Tuning a minibinder against a 2Fe-2S domain protein

The target is a 2Fe-2S iron-sulfur cluster binding domain-containing protein from Pseudomonadota.

Target sequence: MALVTFTNKEYRDKTVYAVAGSHTQSLLKLALENKIPIDFSCEDGECGTCAVKVTSIDKKIQRMGGTMTEKEKALLKELGKVSQEELEQMIVNDLPPTWRLACQMIVRDEDIRVEY

Starting binder sequence: GNHSHMLKAMLRFITRQLLIIVTIIQNYLDMLYDKYEEEGDKEGIRRVERKYDIIQKIERRLIRILENL

Backbone model:
Amino acid sequence: MALVTFTNKEYRDKTVYAVAGSHTQSLLKLALENKIPIDFSCEDGECGTCAVKVTSIDKKIQRMGGTMTEKEKALLKELGKVSQEELEQMIVNDLPPTWRLACQMIVRDEDIRVEY
Amino acid sequence: GNHSHMLKAMLRFITRQLLIIVTIIQNYLDMLYDKYEEEGDKEGIRRVERKYDIIQKIERRLIRILENL
């Protein structure tokens, strides 16, 4: 079970409670079900309009929705959200990513903050 | 020490339970907002917005507690 806090400079903060049994639920789908005004143009990770900044609230758990695909990494680099050096440092230091595509990130059993 | 670690774990559990209650209240307020908006009940909308402001202040404090544990 996860507490996901959505933050935006133009909209109110909202915390949603995600049931852990939703192994296939993306962060984007969770946001839409809870009326979070997140931007998106597609749901297959090709457009990048759903890029969000994600941080873990739980210091013990830093899974951040699983591994980024090479396509997701490339798109986030193209959008200027991450650098190749940052991606390499995440691998070397076993750190979770801070930028994800909401449509590609699966909600896990961890408490996170999402800046959209 | 060791009991300090246990105290932090208890506070985290309690804070998470309170946040779950906050989310239930916010979901209910969202339903009321949609109902009043569909009915055109502007006074109902204003009441819901005032309650939402209060619950959001509580939510922010609870999240800050979690972040500091």

Every structure and binding outcome here comes from computation, not from experiment.

The first trial mutates binder Asn27 to His in helix 1 and Asp53 to His in helix 2. The starting design has no reliable placement on the target, so neither residue has known partners. All told, the double histidine variant is predicted to bind about as well as the start. Its placement is still uncertain, leaving no contacts to interpret, and the start remains the running best.

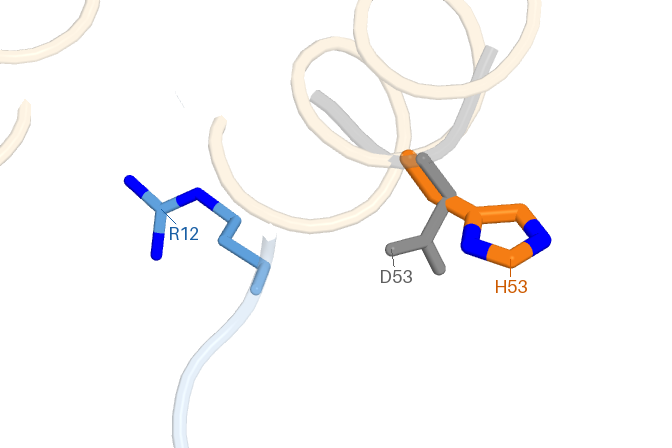
Binder Asp53 to His near target Arg12, with the old side chain gray, the new one orange and the target residue blue. Throughout, dashed lines are the polar contacts of just the one model drawn; some don't hold up in repeat predictions, and the text doesn't count them.

The second trial mutates Asp30 to Pro in binder helix 1, again with no contacts to go on. The complex bearing Pro30 is predicted to be looser than with the running best. No dependable pose emerges to explain this, though proline lacks the backbone NH that a helix uses for hydrogen bonding and may distort it. Asp30 stays.

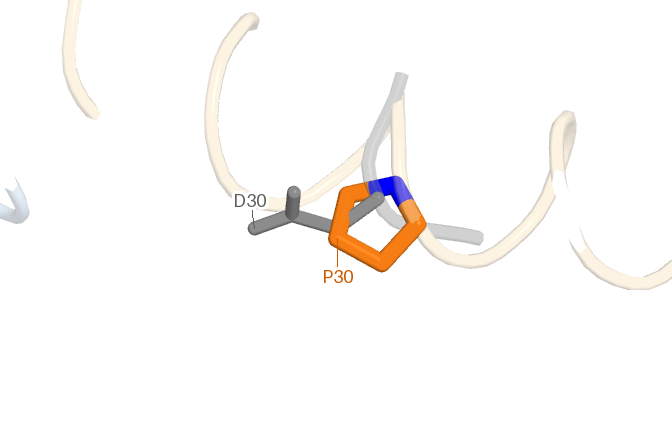
Binder Asp30 to Pro, with the old binder laid onto the new pose and no target residue close enough to draw.

The third trial mutates Glu59 to Asn in binder helix 2, where the glutamate has no assignable partner. What this mutation does is boost predicted binding by a large margin. The binder now takes a defined position, with Asn59 hydrogen bonding to both the side chain and the backbone of target Thr15. A neutral amide can donate as well as accept hydrogen bonds, which probably suits this strand better than a carboxylate does. Asn59 is carried forward.

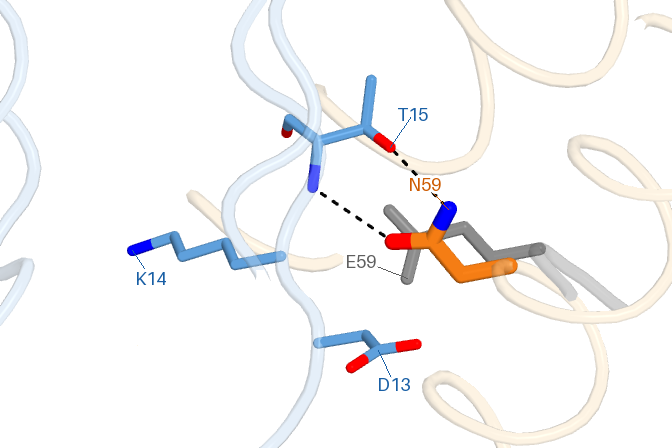
Binder Glu59 to Asn beside target Asp13, Lys14 and Thr15.

The fourth trial mutates Ile20 to Lys in binder helix 1, where the isoleucine rests against target Tyr17. The predicted change in binding is a large decrease. Lys20 still reaches Tyr17, but binder Thr23 trades packing on target Thr15 for a backbone hydrogen bond, and binder Glu49 loses its salt bridge to target Arg12. A charge in this nonpolar spot plausibly unsettles the wider interface, and Ile20 is retained.

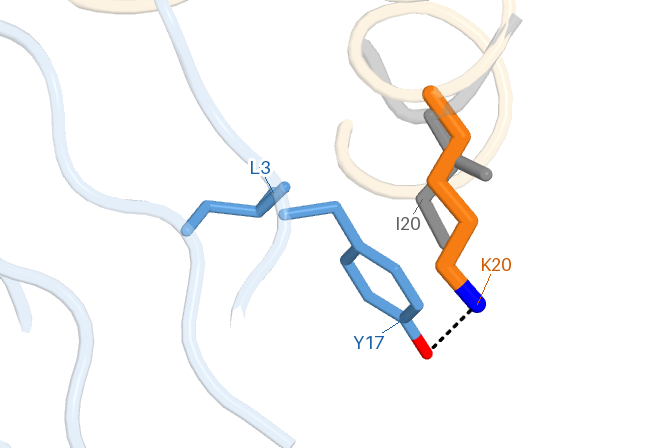
Binder Ile20 to Lys beside target Leu3 and Tyr17.

The fifth trial mutates Glu49 to Tyr and Leu66 to Glu in binder helix 2. Glu49 forms a salt bridge with target Arg12, and Leu66 leans on target Ile57. All told, this variant is predicted to bind more weakly and is set aside. Tyr49 finds no lasting partner, while Glu66 keeps touching Ile57 but lies close to target Asp111. Losing an attraction and bringing two acids together could both contribute.

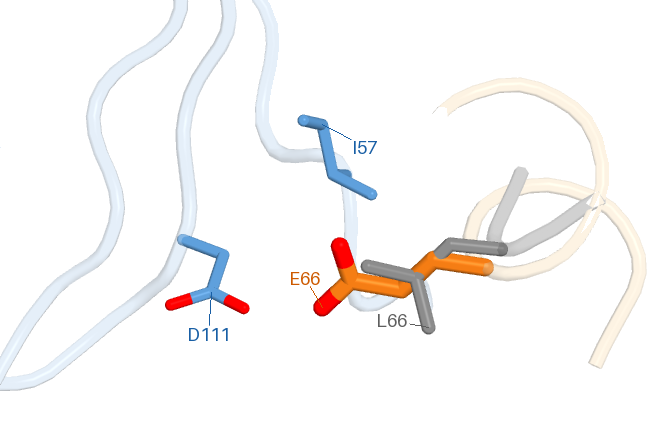
Binder Leu66 to Glu beside target Ile57 and Asp111.

The sixth trial mutates binder Thr23 to Val and Asn59 to Gln. Thr23, in helix 1, lies across target Thr15, Val16 and Tyr17, while Asn59 hydrogen bonds to Thr15. The modelled complex is looser than with the running best, so neither mutation is kept. Val23 touches only Thr15, and Gln59 meets target Asp13 and bonds to the Thr15 side chain but not its backbone. Contacts with target Lys14 and Lys35 also lapse. The pair may shift how the helices sit, but neither can be blamed alone.

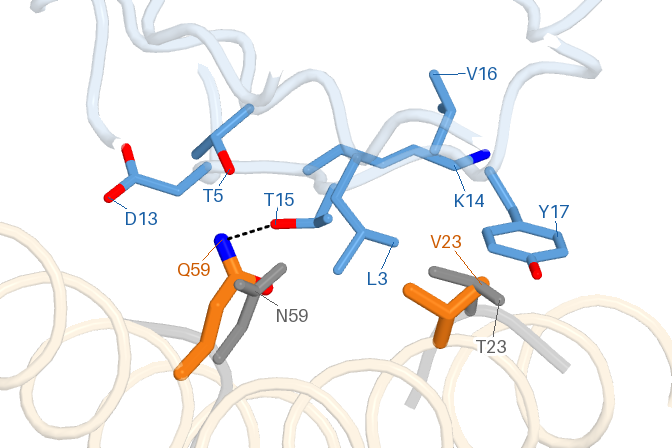
Binder Thr23 to Val and Asn59 to Gln, with target Leu3, Thr5 and Asp13 through Tyr17.

The seventh trial mutates Asp53 to Asn and Gln56 to Leu in binder helix 2. Asp53 pairs with the charge of target Arg12, while Gln56 rests on that arginine and hydrogen bonds to the target's Asp13 backbone. What the pair does is reduce predicted binding. Asn53 has no stable contact, Leu56 touches both target residues without a hydrogen bond, and binder Glu49 loses its salt bridge too. This charged loop seems to prefer polar partners, and both mutations are dropped.

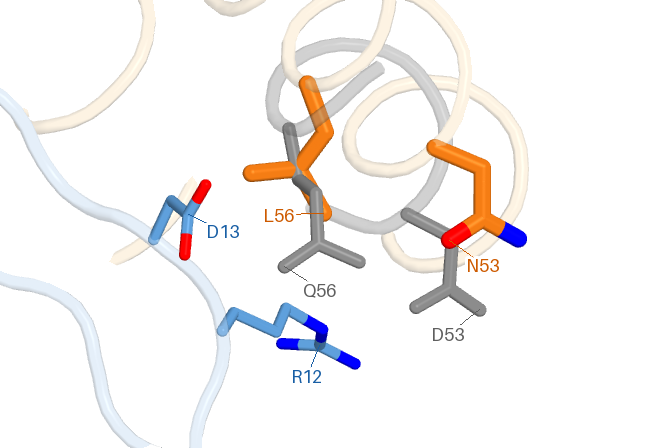
Binder Gln56 to Leu and Asp53 to Asn beside target Arg12 and Asp13.

The eighth trial mutates Leu7 to Lys in binder helix 1, at a position with no persistent target contact. The predicted change in binding is essentially none. Lys7 is equally unengaged, which probably explains the tolerance, although binder Arg16 loses a hydrogen bond to the backbone of target Met1. The running best stands.

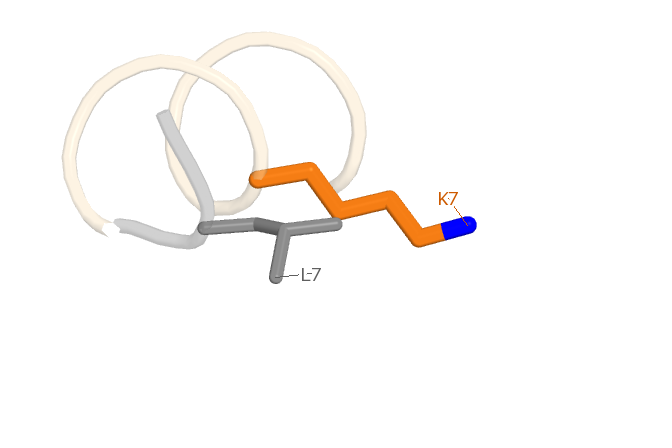
Binder Leu7 to Lys, with no target residue near enough to draw.

The ninth trial mutates Asp53 to Gln and Ile63 to Asn in binder helix 2. Asp53 bridges to target Arg12, and Ile63 sits against target Thr5 and Ile57. All told, this variant is expected to bind more weakly and is not kept. Asn63 hydrogen bonds to target Thr5 and Thr15 but leaves Ile57, while Gln53 disengages and binder Glu49 loses its bridge to Arg12. The new hydrogen bonds apparently fail to repay the lost charge pairing and nonpolar contact.

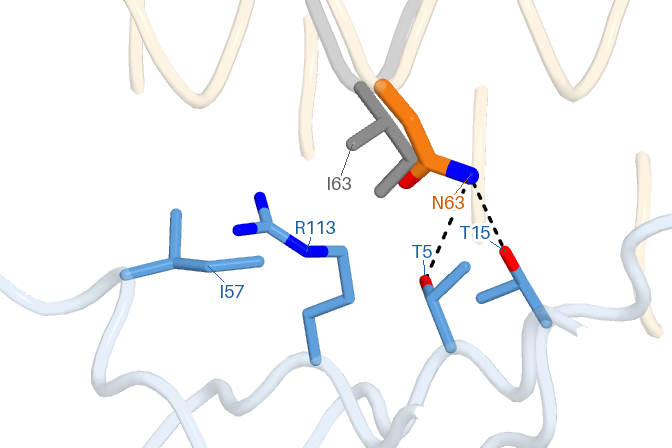
Binder Ile63 to Asn among target Thr5, Thr15, Ile57 and Arg113.

The tenth trial mutates Gln56 to Glu and Glu67 to Leu in binder helix 2. Gln56 contacts target Arg12 and the Asp13 backbone, while Glu67 touches target Ile57 and forms a salt bridge with Arg113. The complex bearing both is predicted to be tighter than with the running best, and both are carried forward. Glu56 gains a salt bridge to Arg12, despite sitting near the like charge of Asp13, and Leu67 only grazes target Ile57, Lys59 and Arg113. Binder Gln26 gains a hydrogen bond to the target's Thr15 backbone as binder Asn59 loses one. The extra acid at Arg12 may help, but its effect is not isolated.

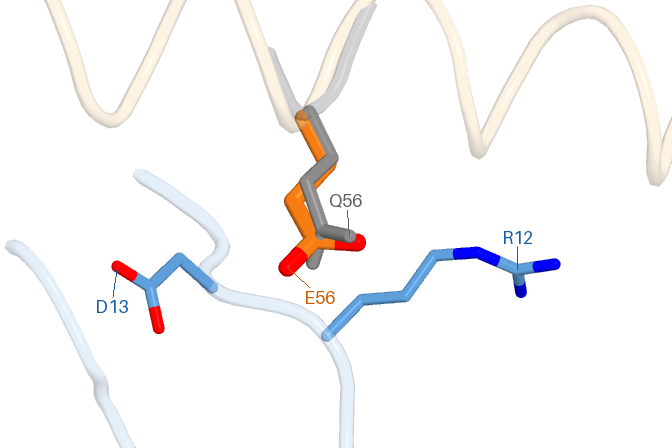
Binder Gln56 to Glu beside target Arg12 and Asp13.

The eleventh trial mutates binder Glu49 to Asp. The glutamate holds target Arg12 through a salt bridge and a backbone hydrogen bond. What the mutation does is leave predicted binding about as it was. Asp49 makes the same interactions, suggesting that either length of acid serves here. The running best keeps Glu49.

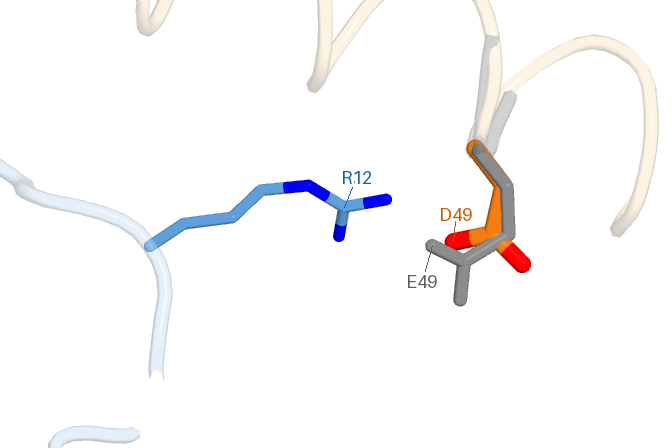
Binder Glu49 to Asp beside target Arg12.

The twelfth trial mutates binder Asp30 to Leu. The aspartate now forms a salt bridge with target Lys14 and meets target Lys35 through packing and a backbone hydrogen bond. The computed change in binding is a decrease. Leu30 lies against Lys14 but cannot pair with its charge, and the Lys35 contacts vanish. A site flanked by lysines likely favors an acid, and Asp30 stays.

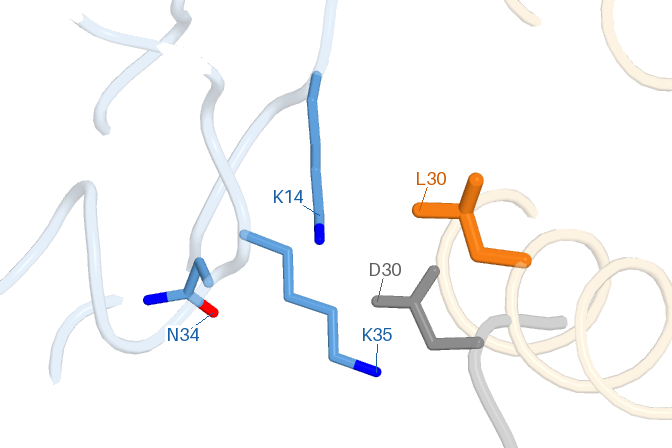
Binder Asp30 to Leu near target Lys14, Asn34 and Lys35.

The thirteenth trial mutates binder Thr23 to Ala and Ile63 to Val. Thr23 spans target Thr15, Val16 and Tyr17, and Ile63 touches target Thr5 and Ile57. All told, this variant is predicted to bind more strongly and becomes the running best. Ala23 keeps only Thr15 and Val63 only Thr5, while binder Gln26 gains a hydrogen bond to the backbone of target Asp13. Smaller side chains may let the helices settle better against the strands, though the credit belongs to the pair.

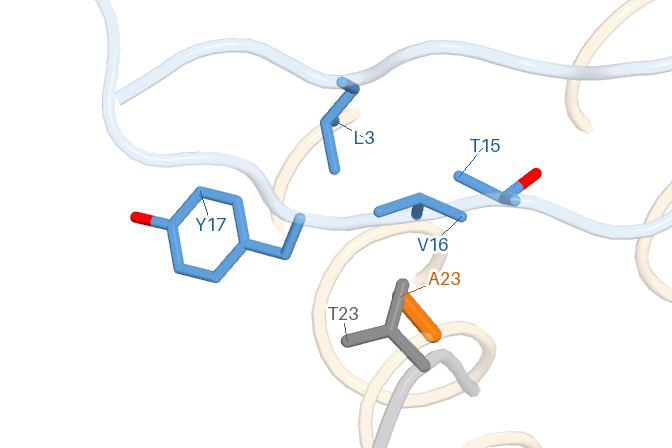
Binder Thr23 to Ala near target Leu3, Thr15, Val16 and Tyr17.

The fourteenth trial mutates Tyr52 to Met and Asn59 to Gln in binder helix 2. Tyr52 lies along target Arg12, and Asn59 hydrogen bonds to target Thr15. The modelled complex is about as tight as with the running best, which stays in place. Both new residues preserve those contacts, which may be why little changes, even though binder Glu49 loses its salt bridge.

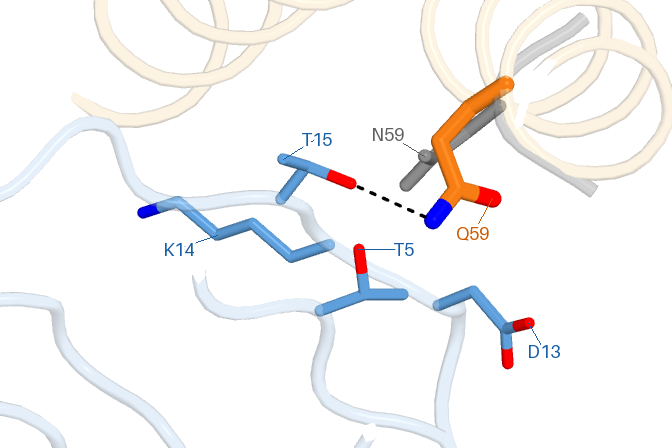
Binder Asn59 to Gln near target Thr5, Asp13, Lys14 and Thr15.

The fifteenth trial mutates binder Leu19 to Phe and Glu49 to Ile. Leu19, in helix 1, nestles against target Leu3 and Thr15, while Glu49 engages target Arg12. What these mutations do is sharply reduce predicted binding, and both are discarded. Phe19 keeps the same partners, whereas Ile49 merely brushes Arg12, without the salt bridge or backbone hydrogen bond. That loss, crowding by the larger ring, or both could be responsible.

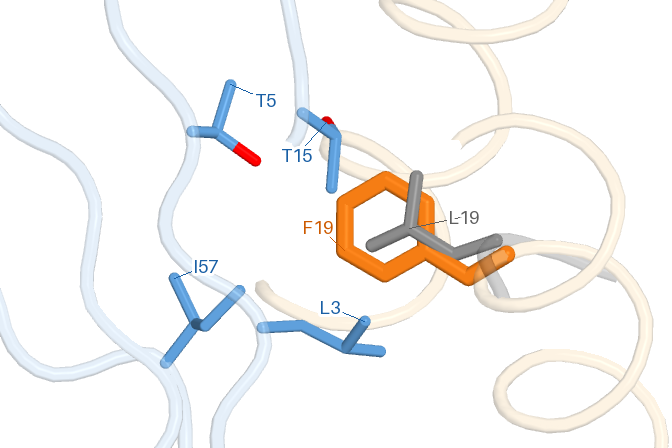
Binder Leu19 to Phe among target Leu3, Thr5, Thr15 and Ile57.

The sixteenth trial mutates Gln26 to Leu and Asp30 to Glu in binder helix 1. Gln26 hydrogen bonds to the target backbone at Asp13 and Thr15 and touches Lys14, while Asp30 bridges to target Lys14 and touches Lys35. The predicted change in binding is a large decrease, so the running best stands. Leu26 only skims Lys14 and Thr15. Glu30 keeps the salt bridge but leaves Lys35, and binder Glu49 lets go of target Arg12. A leucine side chain cannot satisfy the target's polar backbone groups, which is probably part of the cost.

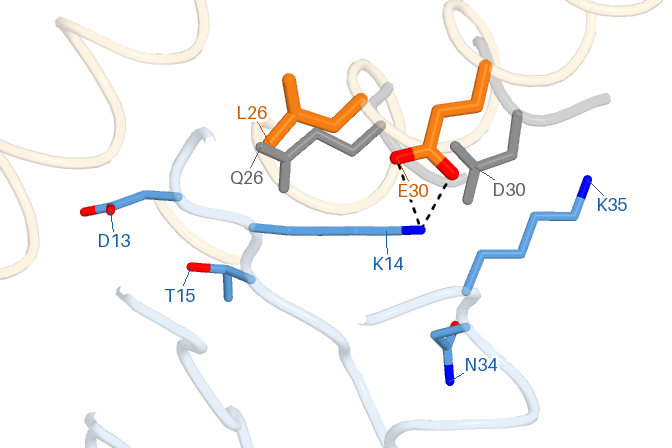
Binder Asp30 to Glu and Gln26 to Leu near target Asp13, Lys14, Thr15, Asn34 and Lys35.

The seventeenth trial mutates binder Asp30 to Glu alone, at the position touching target Lys14 and Lys35. All told, the Glu30 variant is predicted to bind more weakly, and Asp30 is retained. Again the Lys14 bridge survives, while the Lys35 contact and the hold of binder Glu49 on target Arg12 are lost. The longer acid may nudge the binder out of register. The drop is smaller than in the previous trial, implying that replacing Gln26 adds a penalty of its own.

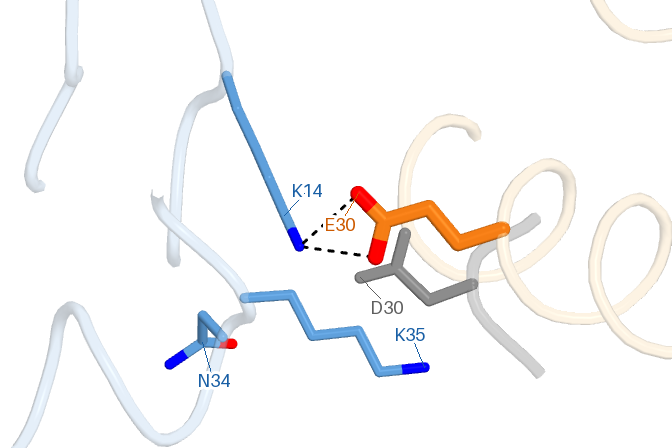
Binder Asp30 to Glu near target Lys14, Asn34 and Lys35.

The eighteenth trial mutates binder Leu19 to Val, where the leucine contacts target Leu3 and Thr15. The complex bearing Val19 is predicted to be about as tight as with the running best. Valine reaches both partners, so a smaller aliphatic side chain appears sufficient, but the mutation is not carried forward.

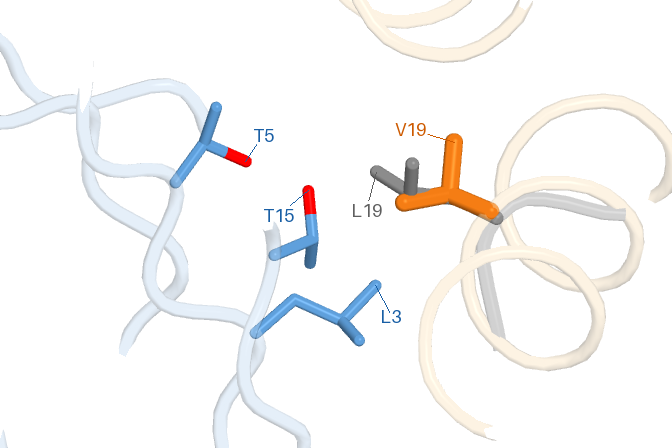
Binder Leu19 to Val near target Leu3, Thr5 and Thr15.

The overall best is the design from the thirteenth trial, carrying Thr23 to Ala, Gln56 to Glu, Glu59 to Asn, Ile63 to Val and Glu67 to Leu. It has a confidently modelled interface and is predicted to bind far better than the start.

Final binder sequence: GNHSHMLKAMLRFITRQLLIIVAIIQNYLDMLYDKYEEEGDKEGIRRVERKYDIIEKINRRLVRILLNL

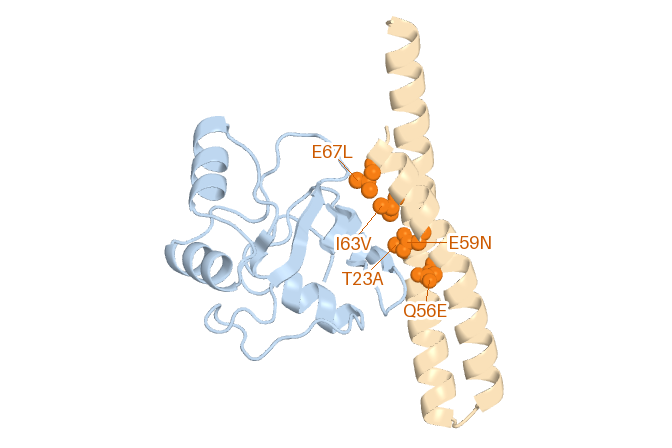
The whole final complex, with the target pale blue, the binder pale orange and the side chains that differ from the start as orange spheres.

Against this target, the predictions favor neutral amides facing the stretch from Asp13 to Thr15. Binder Gln26 bonds to its backbone, and Asn59, the one large gain traced to a single mutation, bonds to Thr15. They also favor acids opposite the target's basic residues: binder Glu49 (or Asp), Asp53 and Glu56 join Tyr52 around target Arg12, while the short binder Asp30 pairs with target Lys14 and binder Asp34 with target Lys35. In the other direction, binder Arg16 and Arg60 pair with target Asp111 and Asp13, respectively, though no trial tests them.

For packing, the predictions favor aliphatic side chains at binder positions 19 and 20 against target Leu3, Thr15 and Tyr17, and leucines at 66 and 67 by target Ile57. The small binder residues Ala23 and Val63 are favored as a pair. On the binder, the models argue against Lys at 20, Glu at 59, Leu at 26, and Pro, Leu or Glu at 30. Less directly, because the evidence comes from paired mutations, they discourage removing the acids around target Arg12 or placing one beside target Asp111.